Fitting an antibody Fv to the strands and helix of TonB

This site on TonB, an energy transducer from Bacteroidota, posed a mixed chemical problem. Arginines and lysines lay beside hydrophobic side chains and accessible backbone, so a binder had to accommodate charge, bury nonpolar surface and place hydrogen bonds all on one face. Every effect on binding described here is a prediction drawn from modeled structures, and none was measured.

TonB sequence: MGLEAFYKYIGANYKIPEEVTKNKLKGRVFASFIVEKDGSLSNIKILRDMGYGTGEEAVRVLKESPKWKPGKINGKPVRTMYSLPISIKSE

Starting Fv: VH: EVKLLESGPGLVAPSESLSITCTISGFSLTDYGVSWIRQPPGKGLEWLGVIDSDGIKDFNSLFKSRLSITRDNSKSQVFLEMDSLQTDDTAMYYCAKIRPLLIIDYWGQGTSVTVSS VL: EIVMTQSPKFMSTSIGDRVNITCKATQNVGNQVTWYQQKPGQSPQALIFLTSKRFTGVPARFTGSGSGTDFTLTINNVKSEDLADYFCLQNFLLPMTFGSGTKLEIK

Co-folded model of the target and the binder:
């Protein structure tokens, strides 16, 4: 999947922790990961979160992610590391 | 056509505050956020902070204690405020549109701010 | 914070030449590097995002490459309008940080 489709996936599947909703908190979780040659995600790390389980939920959603389009050099797929900002906002 | 225009005071006395208004057109603040960057004379660019389309803000920690970013979506305006200015805060100040992954794509023309007694 | 070191700081070249500008990060930034052009008296304009993708309207003679810590902007067939300062930017970690800049002059 591409970047736009992936953000739609996050929006549909990220479960905002109760403490964030109760306290009307806003913030971002920054996650890094590697997109493998087959499009799977590996080496998922939380670079920054808001606490309250916001990082853990990001890990869960990323582990359940559909395959990404892998990066390519000279037409060949390569492993690519991304840093992904995920916006967390109570509704 | 995407356009951003900064409007600021030009000259600020030391220890006083700076307020800059970014007026945007060609996109909605509910669709895309705005980042602030400055360029001191003869030097490189410094990222100051961002307010994204969802209203979430992030700041460069070097400036966070004296920096405020707010917006008025109905007026298509974003505001930068900075307190306790010193002479090394003299710079060209830019607002810029961001896209997903916080990538900066369109820049305003900039407004010059000189901090001098 | 992540420091982005550009080289060279200054370059003088001729029309038609191929120019390489490098940017080195103090830690792995994946592919999250953007390149900007700033012509004299103008604000920056975006050239390349995500290491190698051109922004709309950017001529094909501008290309980007690299990964991890080492990144290159290549200008093929330099033209007189390419006289500018060039900057890289990483947005892998906040604060976003710019390279120190490369001034390109045309002989």
């Amino acid at each position: 999947m591409g970047l736009e489709a992936f953000y739609k996936y996050i929006g549909a599947n990220y479960k905002i922790p109760e403490e964030v909703t109760k306290n009307k908190l806003k913030g971002r979780v920054f996650a890094s990961f590697i997109v493998e040659k087959d499009g799977s995600l590996s080496n998922i790390k939380i670079l920054r979160d808001m606490g309250y389980g916001t990082g853990e939920e990001a890990v869960r959603v990323l582990k359940e992610s559909p395959k990404w389009k892998p990066g390519k050099i000279n037409g060949k797929p390569v492993r690519t590391m991304y840093s992904l900002p995920i916006s967390i906002k109570s509704e | 056509e995407v356009k951003l225009l900064e409007s600021g005071p030009g000259l600020v006395a030391p220890s006083e505050s700076l307020s800059i208004t970014c007026t945007i057109s060609g996109f909605s603040l509910t669709d895309y956020g705005v980042s602030w960057i400055r360029q001191p004379p003869g030097k490189g660019l410094e990222w100051l902070g961002v307010i994204d389309s969802d209203g979430i803000k992030d700041f460069n920690s070097l400036f966070k204690s004296r920096l405020s970013i707010t917006r008025d979506n109905s007026k298509s305006q974003v505001f930068l405020e900075m307190d306790s200015l010193q002479t090394d805060d003299t710079a060209m100040y830019y607002c810029a549109k961001i896209r997903p992954l916080l990538i900066i794509d369109y820049w305003g023309q900039g407004t010059s701010v000189t901090v001098s007694s | 914070e992540i420091v982005m070191t550009q080289s060279p700081k200054f370059m003088s070249t001729s029309i038609g030449d191929r120019v390489n500008i490098t940017c080195k990060a103090t830690q792995n930034v994946g592919n999250q590097v953007t390149w900007y052009q700033q012509k004299p008296g103008q604000s920056p304009q975006a050239l390349i995002f995500l290491t190698s993708k051109r922004f709309t309207g950017v001529p094909a003679r501008f290309t980007g490459s690299g990964s991890g810590t080492d990144f290159t902007l290549t200008i093929n067939n330099v033209k007189s309008e390419d006289l500018a300062d060039y900057f890289c930017l990483q947005n892998f970690l906040l604060p976003m940080t710019f390279g120190s800049g490369t001034k390109l002059e045309i002989k």

Binder residues are marked HC or LC for the heavy or light chain, and unmarked residues are TonB's. Numbering is sequential along each chain. At the start, the HC CDR-H2 loop faced Arg28, Arg48 and Ser87, CDR-H3 reached Leu3, Phe30 and Leu84, and the LC loops covered Leu47 and the strand around Ser83. Each trial was built on the best design so far, called the reference.

The first trial swapped HC leucine 101 to valine, LC asparagine 31 to threonine and LC phenylalanine 92 to valine. The variant was predicted to bind more weakly than the reference. HC Leu101 had rested against Leu3 and Leu84, LC Asn31 against Thr80, and LC Phe92 across Ser32, Leu47 and Met81 through Ser83. The variant could not be placed reliably. The smaller valines may have left hydrophobic surface uncovered, but no one swap could be blamed.

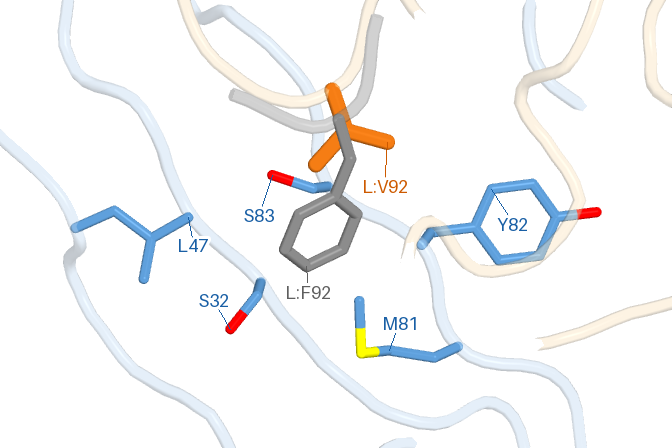
LC phenylalanine 92 to valine, with the old side chain in gray, the new one in orange, and TonB's Ser32, Leu47, Met81, Tyr82 and Ser83 in blue. In every panel, a dashed line is a polar contact in that particular model; the text goes by what most predictions agree on, which may be fewer bonds.

Trial 2 grafted LC glutamine 32 to serine onto the reference, which loosened its predicted grip. The glutamine had lain against Ser83 and hydrogen-bonded to its backbone. No trustworthy pose emerged with serine, which was probably too short to span that gap.

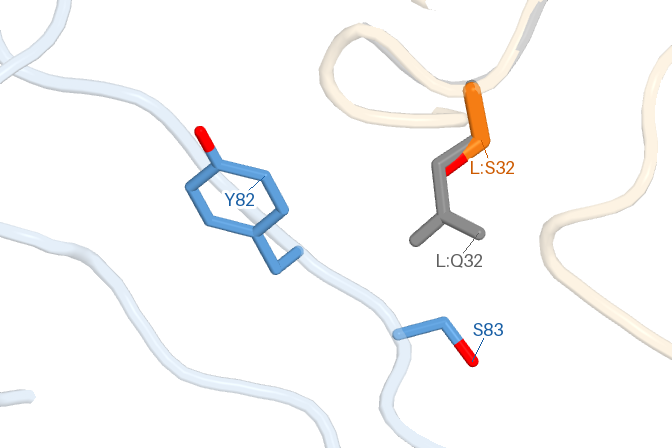
LC glutamine 32 to serine near Tyr82 and Ser83, overlaid on the earlier pose.

Trial 3 paired HC aspartate 52 to asparagine with LC glutamine 32 to arginine, and the modeled variant looked like a worse binder than the reference. Its placement was uncertain. Asparagine removed the charge behind HC Asp52's salt bridge to Arg28, while arginine put a longer, positive side chain where an amide had met the Ser83 backbone. Either could have been costly.

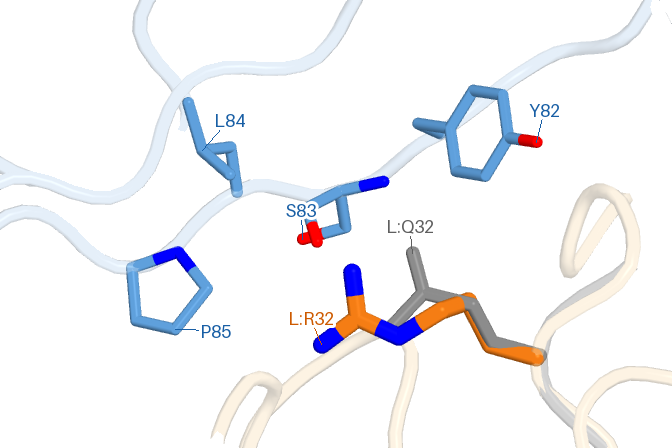
LC glutamine 32 to arginine beside Tyr82 through Pro85, overlaid on the earlier pose.

In trial 4, the HC isoleucine 56 to leucine variant performed worse against the target in the prediction. Isoleucine had nestled against Gly27, Arg28 and Ser87, whereas the leucine variant had no dependable pose. These residues are isomers, so shape was the likely issue: leucine branches one carbon farther from the backbone.

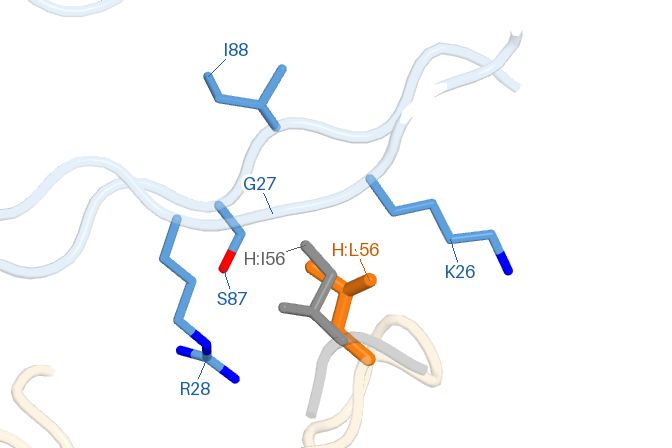
HC isoleucine 56 to leucine among Lys26, Gly27, Arg28, Ser87 and Ile88.

With HC isoleucine 56 to histidine and LC leucine 94 to isoleucine installed in trial 5, the Fv was expected to be an inferior binder. Again its position on TonB was unresolved. A flat, polar ring may have suited the surface by Gly27 poorly, but the reshaping of LC Leu94, which had touched Phe30, could equally have mattered.

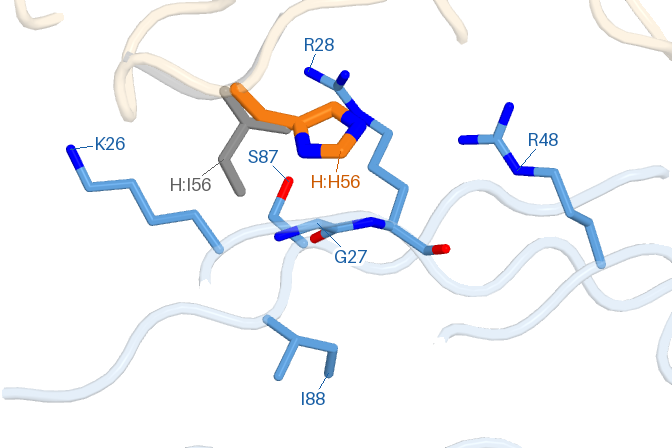
HC isoleucine 56 to histidine near Gly27, Arg28, Arg48 and Ser87, overlaid on the earlier pose.

Trial 6 swapped HC serine 53 to alanine, and the variant was predicted to bind more strongly than the reference. Neither side chain contacted TonB consistently, but the hydrogen bond to Ser87 passed from HC Asp54 to HC Asp52. Removing the hydroxyl may have subtly resettled the loop, letting one carboxylate engage both Arg28 and Ser87. This variant became the reference.

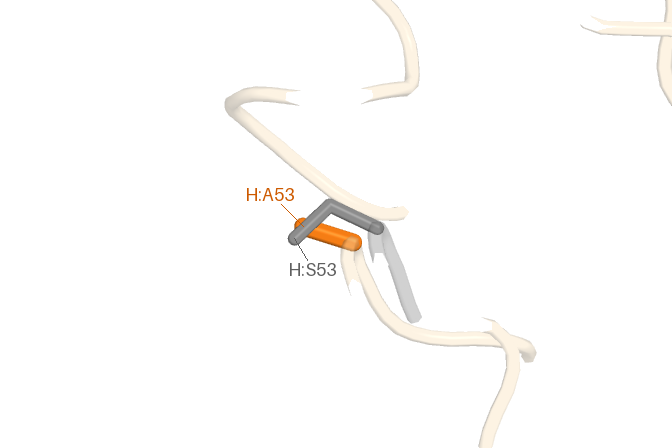
HC serine 53 to alanine, with no TonB residue near enough to draw.

Trial 7 introduced HC lysine 57 to aspartate and HC proline 100 to isoleucine, which greatly tightened the predicted grip. Proline had touched only Leu3, whereas isoleucine extended along the helix to Glu4 and Tyr7. HC Asp57 merely grazed Arg28, as the lysine had, though its charge should better suit this basic neighborhood. Nearby, HC Gly55 gained a backbone hydrogen bond to Lys26, which HC Ile56 now touched too. Contacts lapsed between HC Leu102 and Phe30, LC Asn31 and Thr80, and LC Phe92 and Tyr82. Helix coverage and charge were both plausible contributors, and both swaps entered the reference.

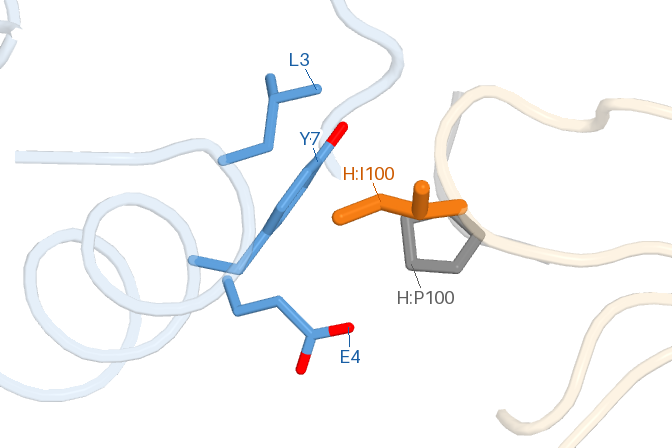
HC proline 100 to isoleucine beside Leu3, Glu4 and Tyr7.

Trial 8 combined HC aspartate 57 to glutamate with HC leucine 101 to glutamate, and in the model this looked like a poorer binder than the reference. HC Glu57 made a salt bridge to Lys26 and a backbone hydrogen bond to Arg28, and HC Leu102 recovered Phe30. However, HC Glu101 gave up leucine's hold on Leu3 and Leu84, only brushing Tyr7 and Pro85, and HC Ile100 lost Glu4. A carboxylate in that hydrophobic patch probably cost more than the new bonds repaid.

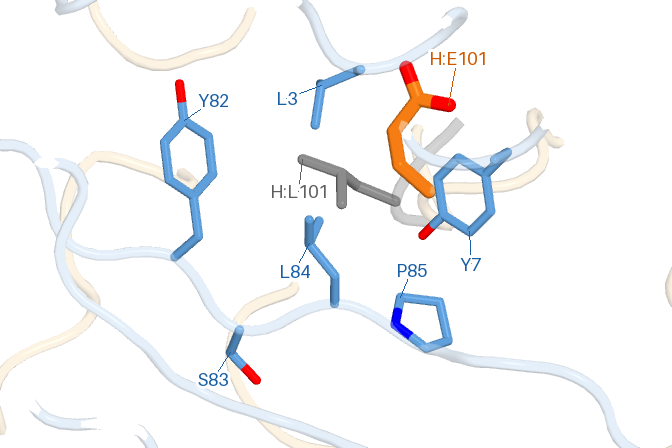
HC leucine 101 to glutamate among Leu3, Tyr7, Leu84 and Pro85.

In trial 9, the HC aspartate 52 to glutamine variant was computed to perform far worse against the target. Aspartate had paired with Arg28 and hydrogen-bonded to Ser87, and without it no convincing complex emerged. Glutamine is neutral and longer, so it presumably forfeited both the salt bridge and the spacing.

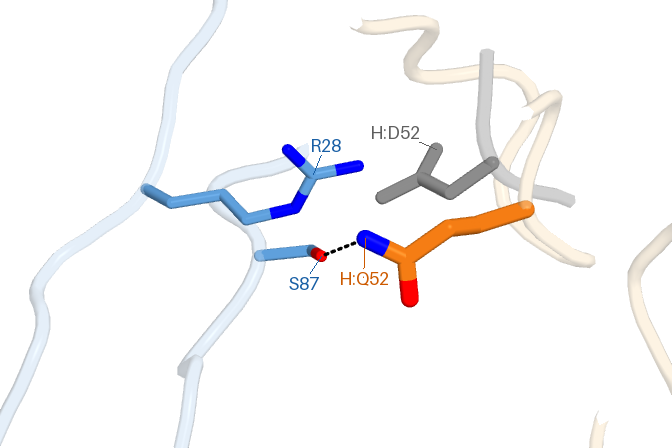
HC aspartate 52 to glutamine near Arg28 and Ser87.

With HC aspartate 52 to tyrosine installed in trial 10, the Fv was predicted to be a much inferior binder. It could not be positioned with any certainty. An aromatic ring can stack on arginine, but here it apparently could not replace a compact carboxylate serving Arg28 and Ser87.

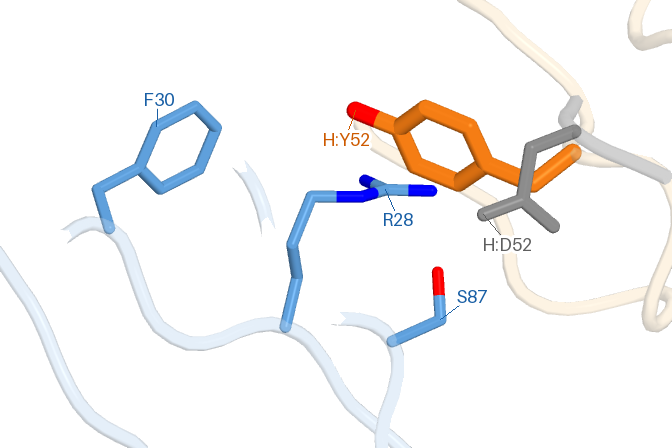
HC aspartate 52 to tyrosine near Arg28, Phe30 and Ser87, overlaid on the earlier pose.

Trial 11 swapped HC aspartate 54 to valine, HC isoleucine 56 to valine and LC asparagine 91 to glutamate. The variant was expected to show stronger binding than the reference. HC Val54 traded a backbone hydrogen bond to Lys89 for close contact with Ser87 and Lys89. HC Val56 lost Lys26 but kept Gly27, Arg28, Ser87 and a backbone hydrogen bond to Arg28. Valine shares isoleucine's branching at the beta carbon, which leucine and histidine lack, and that may explain why it fitted. LC position 91 had no lasting contact before or after, while HC Leu102 and LC Leu93 both picked up Phe30. The credit could not be divided, and all three swaps joined the reference.

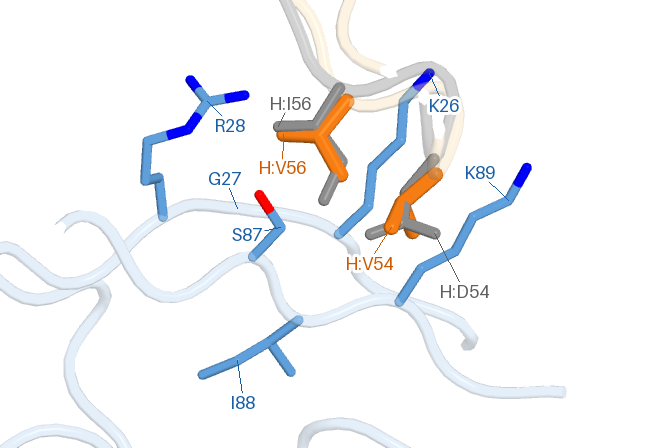
HC isoleucine 56 to valine and HC aspartate 54 to valine beside Lys26, Gly27, Arg28, Ser87 and Lys89.

Trial 12 grafted HC aspartate 52 to tyrosine onto this updated reference, and the predicted grip loosened sharply. Once more there was no reliable pose. The neighboring valines had evidently not made the bonds to Arg28 and Ser87 dispensable.

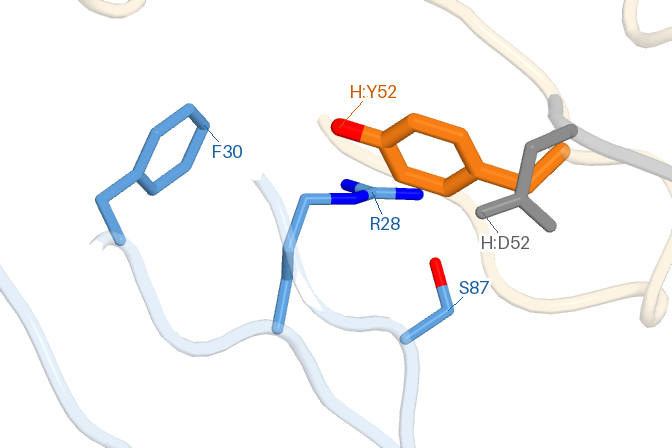
HC aspartate 52 to tyrosine in the updated Fv, overlaid on the earlier pose with Arg28, Phe30 and Ser87.

Trial 13 brought together HC valine 50 to proline, LC asparagine 31 to serine and LC phenylalanine 92 to leucine. By prediction, it looked like a far worse binder than the reference. HC Val50 had only skimmed Arg28, and LC Asn31 Thr80 and Met81, but LC Phe92 had covered Leu47, Met81 and Ser83, with a backbone hydrogen bond to Ser83. The variant's pose was uncertain. Losing the ring was a plausible cause, as in the first trial, although proline could also have distorted the start of CDR-H2.

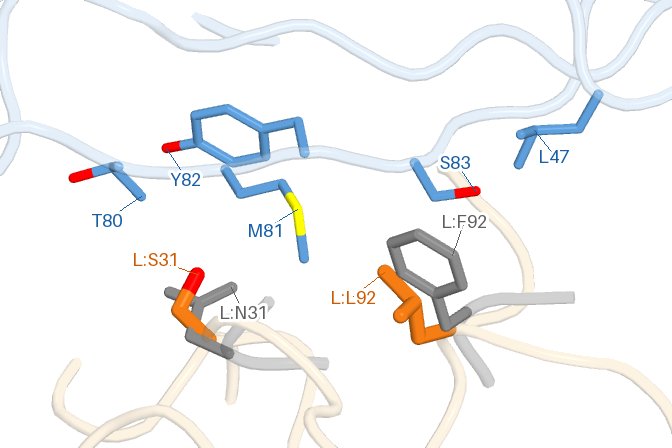
LC phenylalanine 92 to leucine and LC asparagine 31 to serine near Leu47 and Thr80 through Ser83.

Trial 14 swapped HC aspartate 58 to glycine, HC leucine 101 to tyrosine and LC leucine 94 to proline. Against the target, its modeled performance was far below the reference's. Glycine abandoned the salt bridges to Arg28 and Arg48, and the pose shifted. HC Tyr101 kept Leu3 and Leu84 but lost Tyr82, which the leucine had come to touch, and HC Leu102 lost Phe30. LC Pro94 stayed on Phe30 and added a backbone hydrogen bond to Arg48. The missing charge seemed the likeliest culprit, though it was not tested alone.

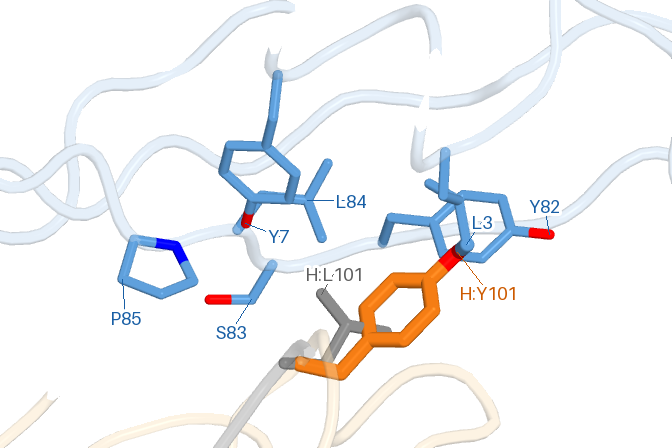
HC leucine 101 to tyrosine among Leu3, Tyr7, Tyr82, Leu84 and Pro85.

With HC isoleucine 100 to methionine and HC leucine 101 to isoleucine installed in trial 15, the Fv was computed to be an inferior binder. HC Met100 still met Leu3, Glu4 and Tyr7, while HC Ile101 kept Leu3 and Leu84 and exchanged Tyr82 for Tyr7 and Pro85. These contacts did not explain the decline, though methionine's flexibility or isoleucine's different branching might have contributed.

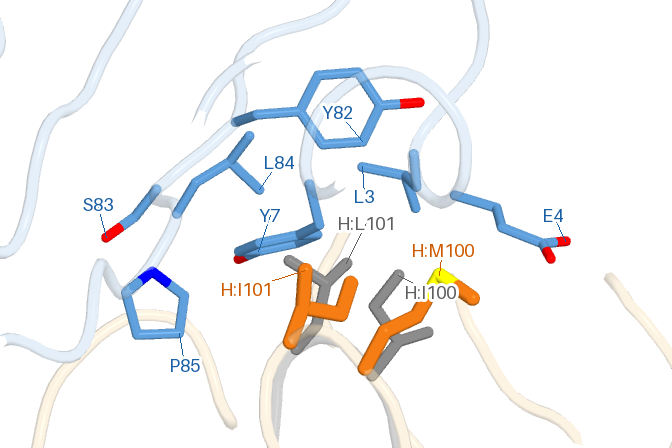
HC leucine 101 to isoleucine and HC isoleucine 100 to methionine near Leu3, Glu4, Tyr7, Tyr82, Leu84 and Pro85.

Trial 16 swapped LC glycine 30 to tryptophan, and the variant was predicted to bind much more weakly than the reference. The indole settled against Met81, which glycine had scarcely reached, but LC Phe92 lost that same methionine. Tryptophan may have displaced a better contact or strained a loop that relied on glycine's flexibility.

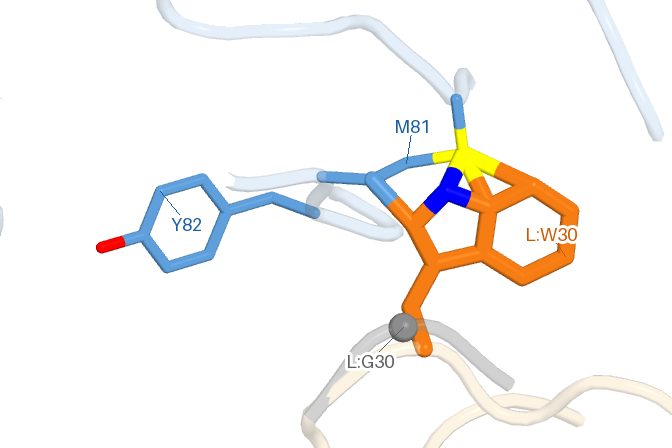
LC glycine 30 to tryptophan beside Met81 and Tyr82.

Grafting LC valine 33 to leucine onto the reference in trial 17 left its predicted grip about the same. Neither residue engaged TonB steadily, and LC Leu93 lost its contact with Phe30 at no evident cost. The swap was not kept.

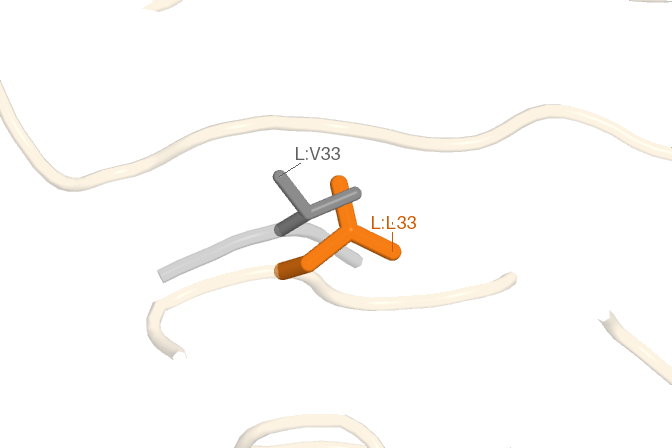
LC valine 33 to leucine, with no TonB residue near enough to draw.

The best design overall was therefore the trial 11 variant, carrying HC Ala53, Val54, Val56, Asp57 and Ile100 with LC Glu91. Its interface was modeled with confidence, and its predicted binding was far better than the starting Fv's.

Final Fv: VH: EVKLLESGPGLVAPSESLSITCTISGFSLTDYGVSWIRQPPGKGLEWLGVIDAVGVDDFNSLFKSRLSITRDNSKSQVFLEMDSLQTDDTAMYYCAKIRILLIIDYWGQGTSVTVSS VL: EIVMTQSPKFMSTSIGDRVNITCKATQNVGNQVTWYQQKPGQSPQALIFLTSKRFTGVPARFTGSGSGTDFTLTINNVKSEDLADYFCLQEFLLPMTFGSGTKLEIK

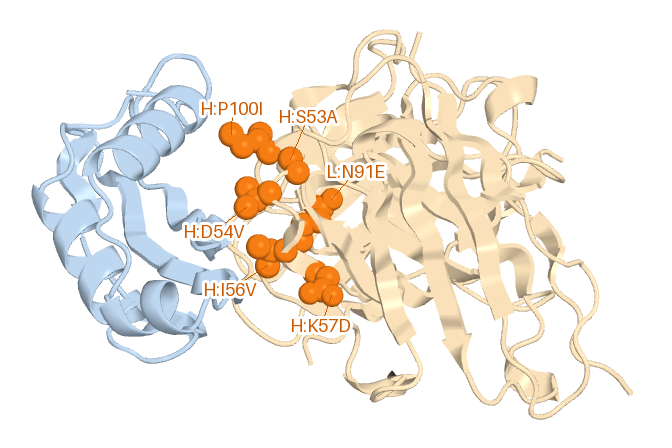
The final complex, with TonB in pale blue, the Fv in pale orange and side chains that differ from the start as orange spheres.

For this face of TonB, the predictions favored short carboxylates at the arginines: HC Asp52 for Arg28 and Ser87, and, less directly tested, HC Asp58 for Arg28 and Arg48. Beside them they favored small, beta-branched hydrophobes at HC 54 and 56, alanine at HC 53 and aspartate at HC 57. The nonpolar surface suited HC Ile100 along the helix, HC Leu101 on Leu3, Tyr82 and Leu84, and HC Leu102 with LC Leu93 and Leu94 around Phe30. At Ser83 they favored LC Gln32 to reach the backbone and LC Phe92 to cover the adjoining Leu47 and Met81.

They argued against neutral or bulky replacements for HC Asp52, leucine at HC 56, serine at LC 32 and tryptophan at LC 30. Charge at HC 101 and smaller side chains at LC 92 were also disfavored, though only in combination with other swaps. Added contacts did not ensure better predicted binding when they came at the expense of established ones.